Designing a minibinder for aminoalkylphosphonic acid N-acetyltransferase

Our target is an aminoalkylphosphonic acid N-acetyltransferase from Eubacteriales, with this sequence: MLRLCEPTDGLNIWQINCEDLGYEVPLDLCESQLKKVLKNPEHCIFVYECDGQVVGYIHAQRYDVTYANPLVNVLGLAVKKAYRRNGIGGLLLLMVEDWAREIGAEGIRLNSGARRTAAHAFYEAWGYTCRKEQRNYFKSLID

We start from this 67-residue helical minibinder: MEKFYKRLIKALKRLYKRNKGNPELKKNLEGLIDIFEKDLSKTTDKEEKKEAKEVIKELKEMLKKMQ

Here is the predicted structure of the unmutated complex.
């Protein structure tokens, strides 16, 4: 069942982040960030629920730059391995596309890791085009 | 937020209109039918059953038009 994410989904989201996206962070961090995100109208999270368990989610945000009309950025999209290749990911994408149209965005953009070839094939099957590759730079501000 | 099934059907119709010649769409729609039929067999909520049946009906109609 498709629905909006709720604060009580934190455990399931955390499990997907760890197991399917490879982000190993504390549960408390995931739950804290989820509560913050759900209060922010610039963000949107949809989930797909089967048998009382969240099996997939998509997280999107407004993407505003000074040199283009509004877009939406996908921050994360994951479906548990057992539920892949049956359209759940595409449903989640469609809901973000509907949300993007509702808020006046002209398109969806996202980054997918260069080695995630299954994810690349997925996005192309749902009508996305790879336009460029980017480097990901990081600097810690923690002393 | 509005009922997701109405919004989902609208999004599916847009997807179909833009991609009806794509064989990957057919596979995706078949997979969605399987998922929704499994959910339908397990739900006890009458309104959720009605909504899932409407989505399944739309998906089957789209597949029928692709044959």
């Amino acid at each position: 069942m498709l629905r909006l994410c709720e604060p009580t989904d934190g455990l399931n989201i955390w499990q997907i982040n760890c197991e399917d996206l490879g982000y190993e962070v504390p549960l408390d961090l995931c739950e804290s960030q989820l509560k913050k995100v759900l209060k922010n109208p610039e963000h949107c999270i949809f989930v797909y629920e089967c048998d009382g368990q969240v099996v997939g989610y998509i997280h999107a945000q407004r993407y505003d730059v000074t040199y283009a009309n509004p877009l939406v950025n996908v921050l994360g999209l994951a479906v548990k391995k057992a539920y892949r290749r049956n359209g759940i990911g595409g449903l989640l994408l469609l809901m973000v596309e509907d949300w993007a149209r509702e808020i006046g965005a002209e398109g969806i953009r996202l980054n997918s890791g260069a080695r995630r070839t299954a994810a690349h094939a997925f996005y192309e099957a749902w009508g996305y085009t790879c336009r460029k590759e980017q480097r990901n730079y990081f600097k810690s501000l923690i002393d | 937020m509005e009922k997701f099934y109405k919004r989902l059907i609208k999004a599916l119709k847009r997807l179909y209109k833009r991609n009806k010649g794509n064989p990957e769409l057919k596979k995706n729609l078949e997979g969605l039918i399987d998922i929704f039929e499994k959910d339908l067999s397990k739900t006890t909520d009458k309104e959720e059953k009605k909504e899932a049946k409407e989505v399944i009906k739309e998906l089957k109609e789209m597949l029928k038009k692709m044959q």

The site centres on a target helix that presents Leu91, Leu94 and Met95, flanked by Phe46 and the N-terminal strand on one side, Ala125 and Trp126 on another, and a charged edge of Asp98, Arg101 and Glu102. The binder covers this surface with its first two helices. Every structure and outcome we discuss is computed, and none has been measured. We compare each variant with the working design, meaning the best one so far.

We begin with Ile35→Thr, in the binder's second helix, which ranks level with the start. Isoleucine rests against the target's Tyr48, Asn86 and Ile88, and threonine lets go only of Asn86. Its similarly branched shape may preserve the packing that matters. We keep isoleucine.

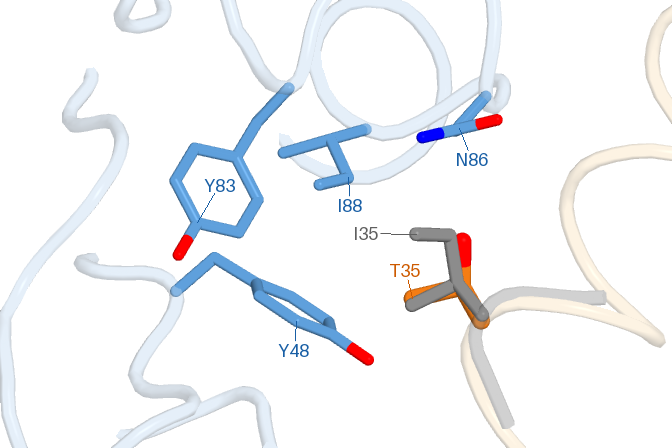
Ile35→Thr, with the old side chain in gray, the new one in orange, and target residues Tyr48, Tyr83, Asn86 and Ile88 in blue. In every panel, a dashed line is a polar contact in that particular model; the text goes by what most predictions agree on, which may be fewer bonds.

Lys10→Arg, in the first helix, scores above the starting design. The lysine has no steady partner, whereas arginine forms a salt bridge with the target's Asp98, probably helped by its longer reach and broad charged tip. Binder residues Tyr5 and Asp39 lose hold of the target's Met1, but Arg7 gains contact with target Met95, and Ile35 with target Gly87. We carry Arg10 forward.

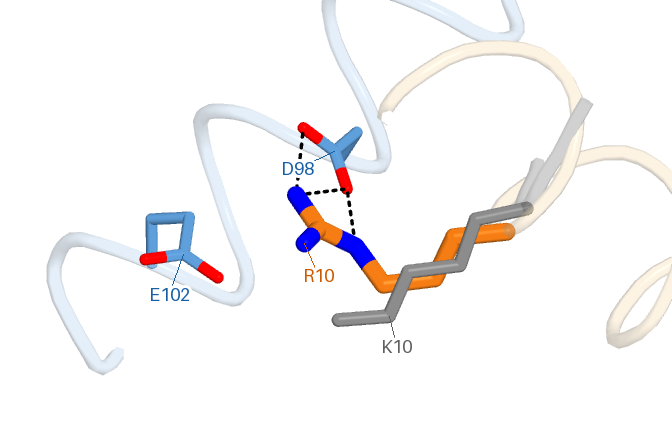
Lys10→Arg, shown with the target's Asp98 and Glu102.

In the loop after that helix, Asn19→Gln ranks far higher and joins the working design. Asparagine makes no lasting contact, and glutamine only grazes the target's Gly127. Nearby, however, the binder's Asn22 gains a hydrogen bond to the backbone of target Ala125. The loop may be settling into a better position, since glutamine's own contact hardly explains so large a gain.

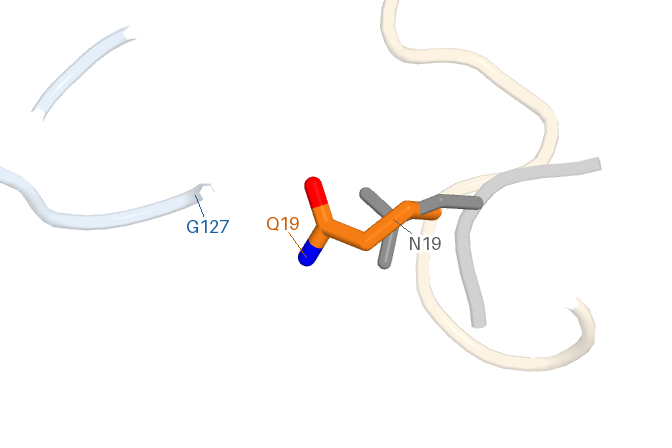
Asn19→Gln, shown with the target's Gly127.

Now take Ala11→Gly and Leu15→Asp in the first helix, together with Glu48→Pro in the third. This variant scores far below the working design. Position 11 loses the target's Leu94, and position 48 loses its Met1. Position 15 trades hydrophobic contact with target Leu94 and Trp126 for a negative charge near target Glu97. Glycine and proline also tend to destabilize helices, so any of the three substitutions could be responsible.

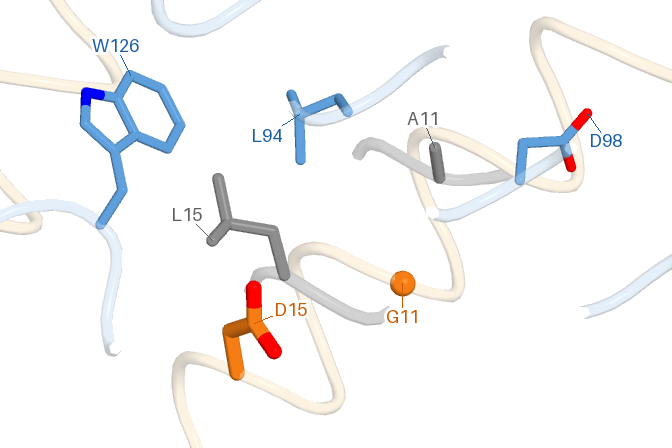
Leu15→Asp and Ala11→Gly, with target residues Leu94, Asp98 and Trp126.

Combining Ala11→Ile, Asn28→Met and Glu48→Tyr, one in each helix, also ranks far lower. Ile11 reaches beyond the target's Leu94 to Met95 and Asp98, while Tyr48 stays against target Met1. Met28 keeps target Trp126 and adds Gly90, Leu91 and Leu94, but gives up asparagine's hydrogen bond to the Ala125 backbone. Meanwhile the binder's Leu8, Leu12 and Leu32 each lose some packing. The added bulk may disturb a close fit, though we cannot single out one substitution.

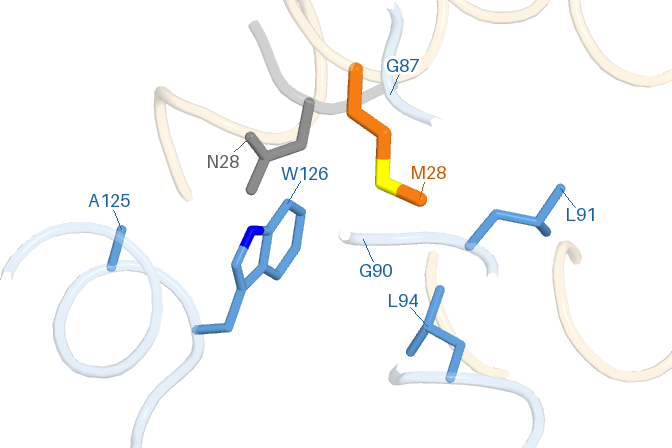
Asn28→Met, among target residues Gly87, Gly90, Leu91, Leu94, Ala125 and Trp126.

Leu8→Ala, alone in the first helix, scores far below the working design. Leucine lies against the target's Leu91 and Met95, at the heart of the hydrophobic patch, while alanine just brushes Met95. More distant contacts with target Ala125 and Trp126 disappear too, which suggests that this leucine helps seat the whole binder.

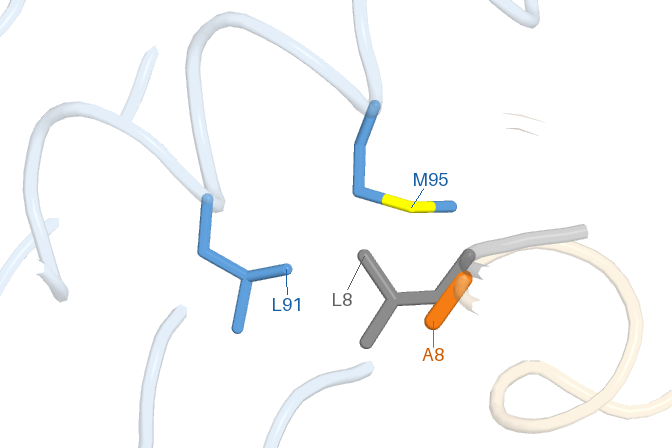
Leu8→Ala, with the target's Leu91 and Met95.

Next door, Arg7→Lys leaves the ranking about where it was. Both side chains lie against the target's Met95, and the salt bridge moves from its Asp98 to its Glu102. Either long, positive residue seems to suit this boundary between greasy and acidic surface. Arg7 stays.

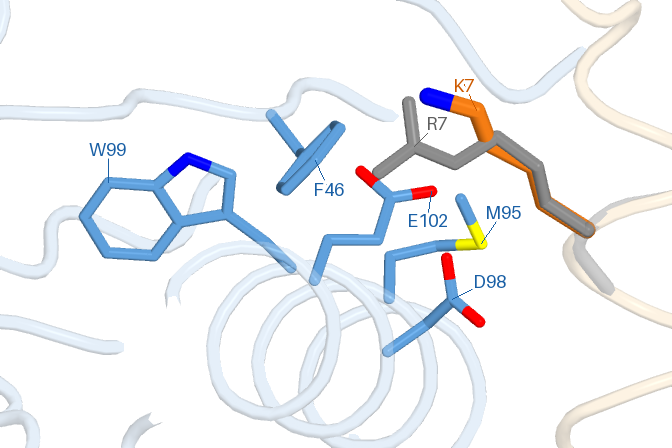
Arg7→Lys, with target residues Phe46, Met95, Asp98, Trp99 and Glu102.

Tyr5→Phe, also in the first helix, scores on a par with the working design and is set aside. Neither ring holds a steady contact with the target, so the hydroxyl appears dispensable. The binder's Leu12 loses contact with target Leu94, at no evident cost.

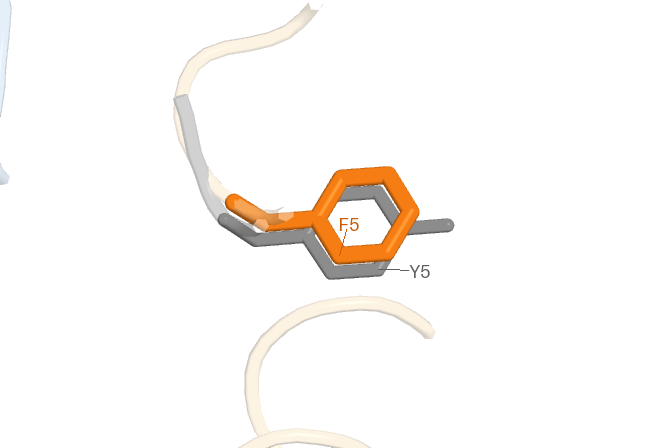
Tyr5→Phe, with no target residue close enough to be drawn.

With Phe4→Ile, near the start of that helix, the variant ranks higher. Both residues meet the target's Arg3, Phe46 and Met95, but isoleucine touches its Leu2 in place of its Leu4. The smaller, branched side chain may fit better where the target's strands meet its helix. Ile4 enters the working design.

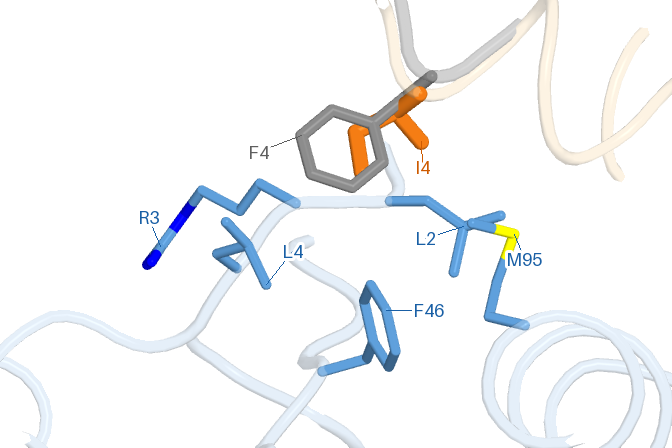
Phe4→Ile, with target residues Leu2, Arg3, Leu4, Phe46 and Met95.

Further along the helix, Leu12→Tyr ranks far lower. Tyrosine retains the contact with target Leu94 and adds Trp126, yet the binder's Asn22 and Asn28 both lose their hydrogen bonds to the backbone of target Ala125, and Arg7 leaves target Met95. A plausible reading is that the large ring crowds its neighbours out of position.

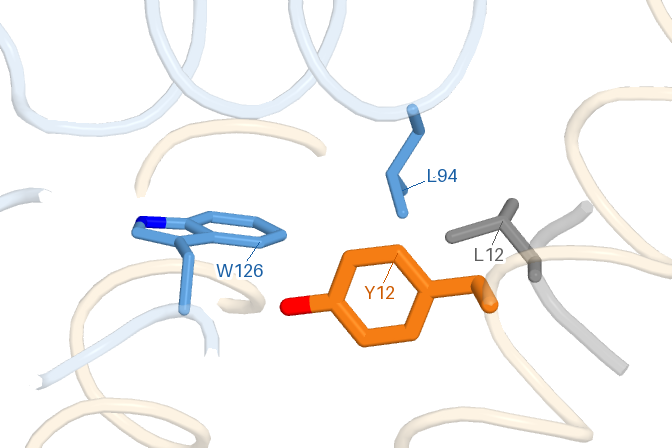
Leu12→Tyr, with the target's Leu94 and Trp126.

One turn on, Leu15→Phe scores about the same as the working design. Phenylalanine covers the target's Leu94 and Trp126 just as leucine does, although binder Arg7 again slips off target Met95. This position apparently has room for a ring but gains nothing from it, and we retain leucine.

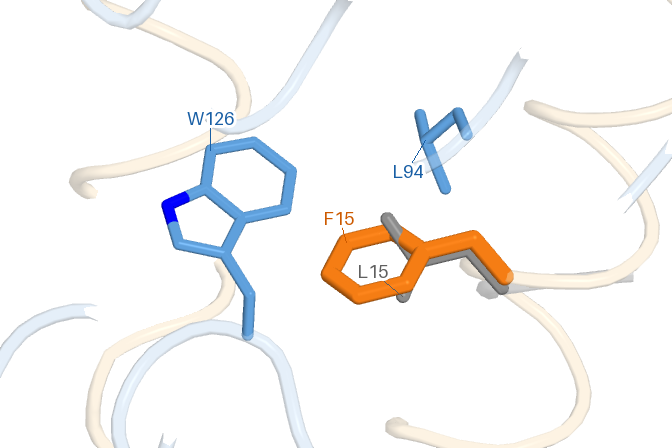
Leu15→Phe, with the target's Leu94 and Trp126.

In the second helix, Glu24→His makes no real difference to the ranking, so glutamate remains. Either residue leans against the target's Ala125, suggesting that this contact does not depend on a negative charge.

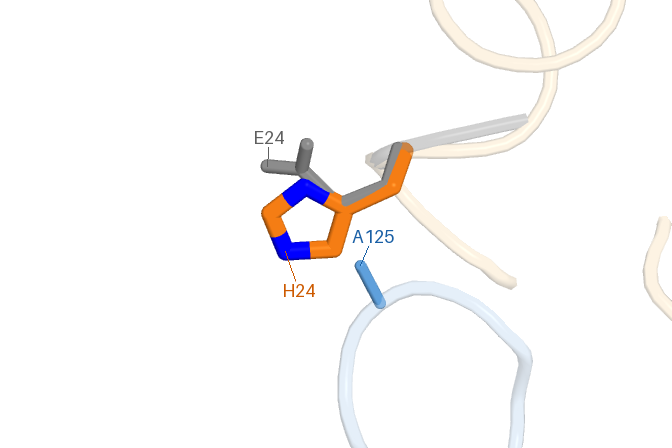
Glu24→His, with the target's Ala125.

Now consider Lys6→Phe and Arg14→Ala in the first helix, with Glu48→Ile in the third. The combination ranks level and is not adopted. Position 6 has no steady target contact either way, and Ile48 maintains the contact with target Met1. Arg14 forms a salt bridge with target Asp98 but also lies against the positive Arg101. Alanine removes both the attraction and the repulsion, which may roughly cancel, though the other substitutions cloud that reading.

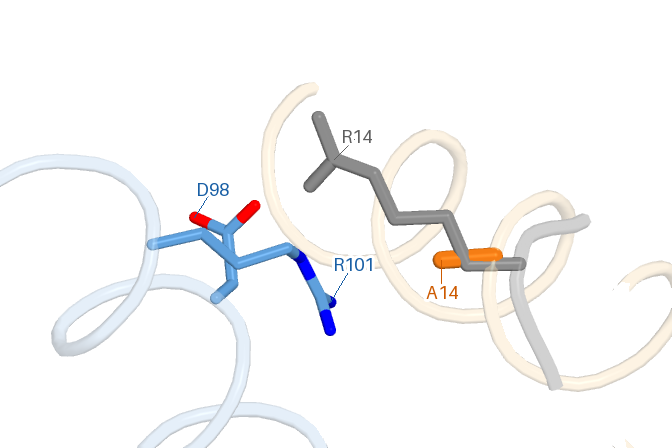
Arg14→Ala, with the target's Asp98 and Arg101.

Lys38→Glu reverses a charge in the second helix and scores much the same. Lysine only skims the target's Asn86, and glutamate finds no regular partner, so there seems little at stake here. We stay with lysine.

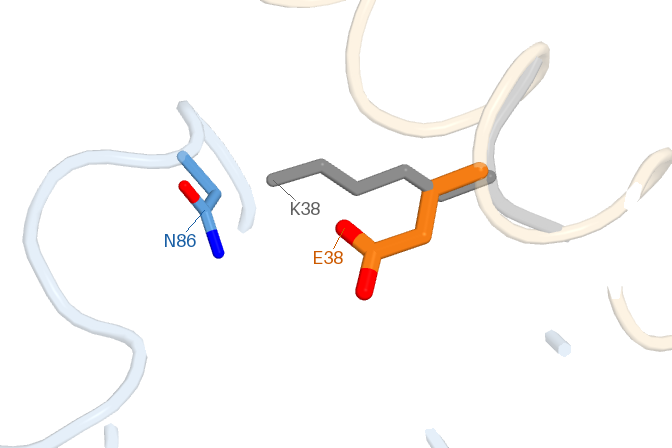
Lys38→Glu, with the target's Asn86.

Arg14→Lys in the first helix, Lys20→Gln in the loop and Ala52→Ile in the third helix together score above the working design, and we adopt all three. Lys14 still lies against the target's Arg101, but the close approach of their charges is gone, as is the salt bridge to target Asp98. Position 20 remains off the interface, while Ile52 makes a faint new contact with target Met1. Easing repulsion while keeping the packing that alanine largely loses could help, but no variant isolates the cause.

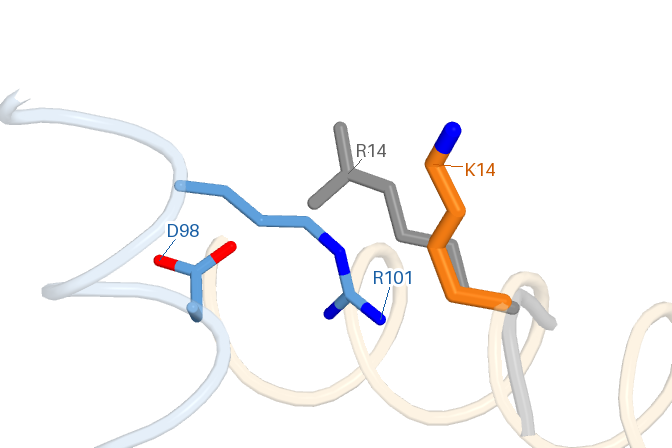
Arg14→Lys, with the target's Asp98 and Arg101.

Back in the second helix, Glu24→Asp ranks alongside the new working design. The shorter acid still reaches the target's Ala125. Elsewhere, binder Met1 meets target Leu4 and binder Asp39 settles against target Tyr48, without apparent benefit. Position 24 again looks tolerant, and glutamate stays.

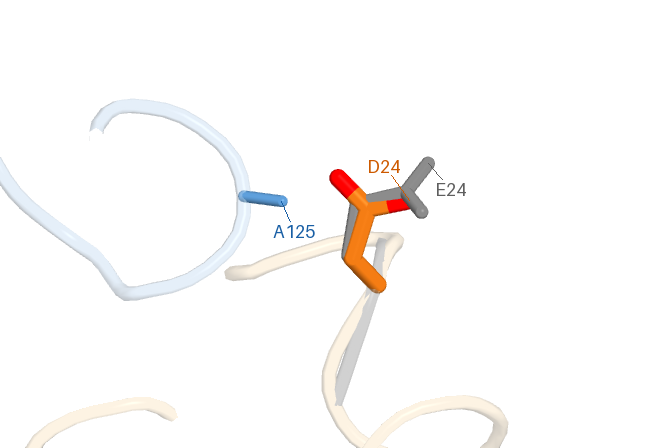
Glu24→Asp, with the target's Ala125.

Leu12→Asp, in the first helix, scores below the working design. Leucine by now touches the target's Leu94 only lightly, yet with aspartate that contact goes and the binder shifts on the target. Its Ile4 leaves target Leu2, Arg3 and Phe46, while its Leu8 picks up target Leu94 and Asp98, and its Gln19 hydrogen bonds to the backbone of target Glu124. Taken with the tyrosine result, this suggests that a medium-sized hydrophobic residue here supports the arrangement of the interface.

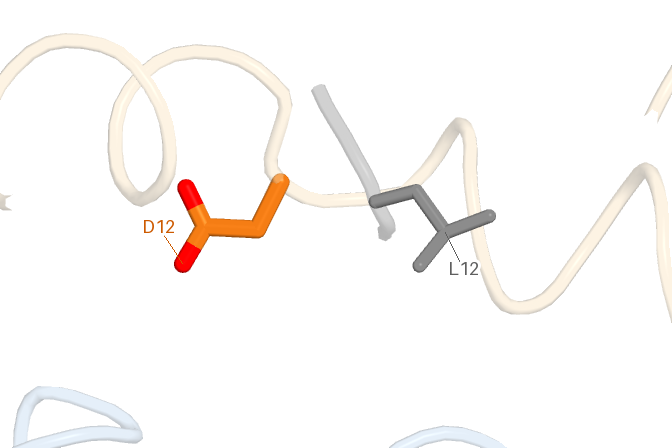
Leu12→Asp, with the old binder laid onto the new pose and no target residue close enough to be drawn.

The best design overall therefore carries Phe4→Ile, Lys10→Arg, Arg14→Lys, Asn19→Gln, Lys20→Gln and Ala52→Ile. It ranks far higher than the start, and its interface is predicted with confidence.

Here is its sequence: MEKIYKRLIRALKKLYKRQQGNPELKKNLEGLIDIFEKDLSKTTDKEEKKEIKEVIKELKEMLKKMQ

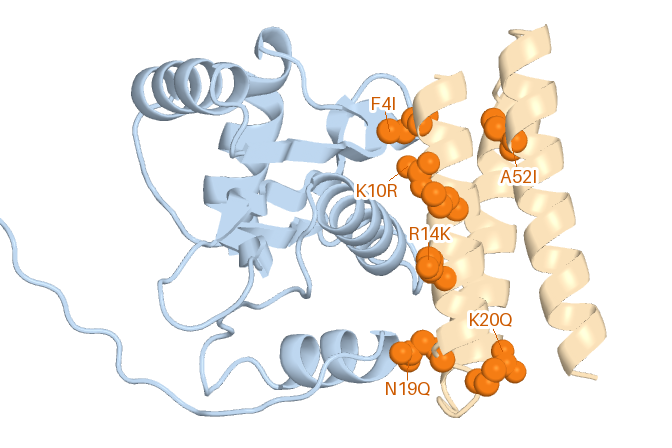
The whole final complex, with the target in pale blue, the binder in pale orange, and the side chains that differ from the start as orange spheres.

So what does this target want from a binder? The predictions favor a closely fitted hydrophobic face over its Phe46, Leu91, Leu94, Met95 and Trp126. On the binder's first helix, that means isoleucine over phenylalanine at position 4, leucine at 8 and 12, and leucine or phenylalanine at 15. Alanine is the cautious choice at 11, where replacements come only in combinations. From the second helix, Leu32, Ile35 and Phe36 extend the modelled face, with threonine tolerated at 35.

Around that core, the predictions favor positive side chains facing the target's Asp98 and Glu102, with arginine at binder position 10 and arginine or lysine at 7. They also favor glutamine at 19, along with hydrogen bonds from the binder's Asn22 and Asn28 to the backbone of target Ala125. The binder's Lys14, Gln20 and Ile52 are supported only as a group, while positions 5, 24 and 38 accept the substitutions tried.

What the predictions advise against is shrinking the binder's Leu8 or putting a bulky ring or an acid at position 12. Less certainly, they disfavor an acid at 15, helix-breaking residues, and extra bulk at 11 and 28. On this surface, added packing looks like a poor trade when it costs the hydrogen bonds to the target's backbone.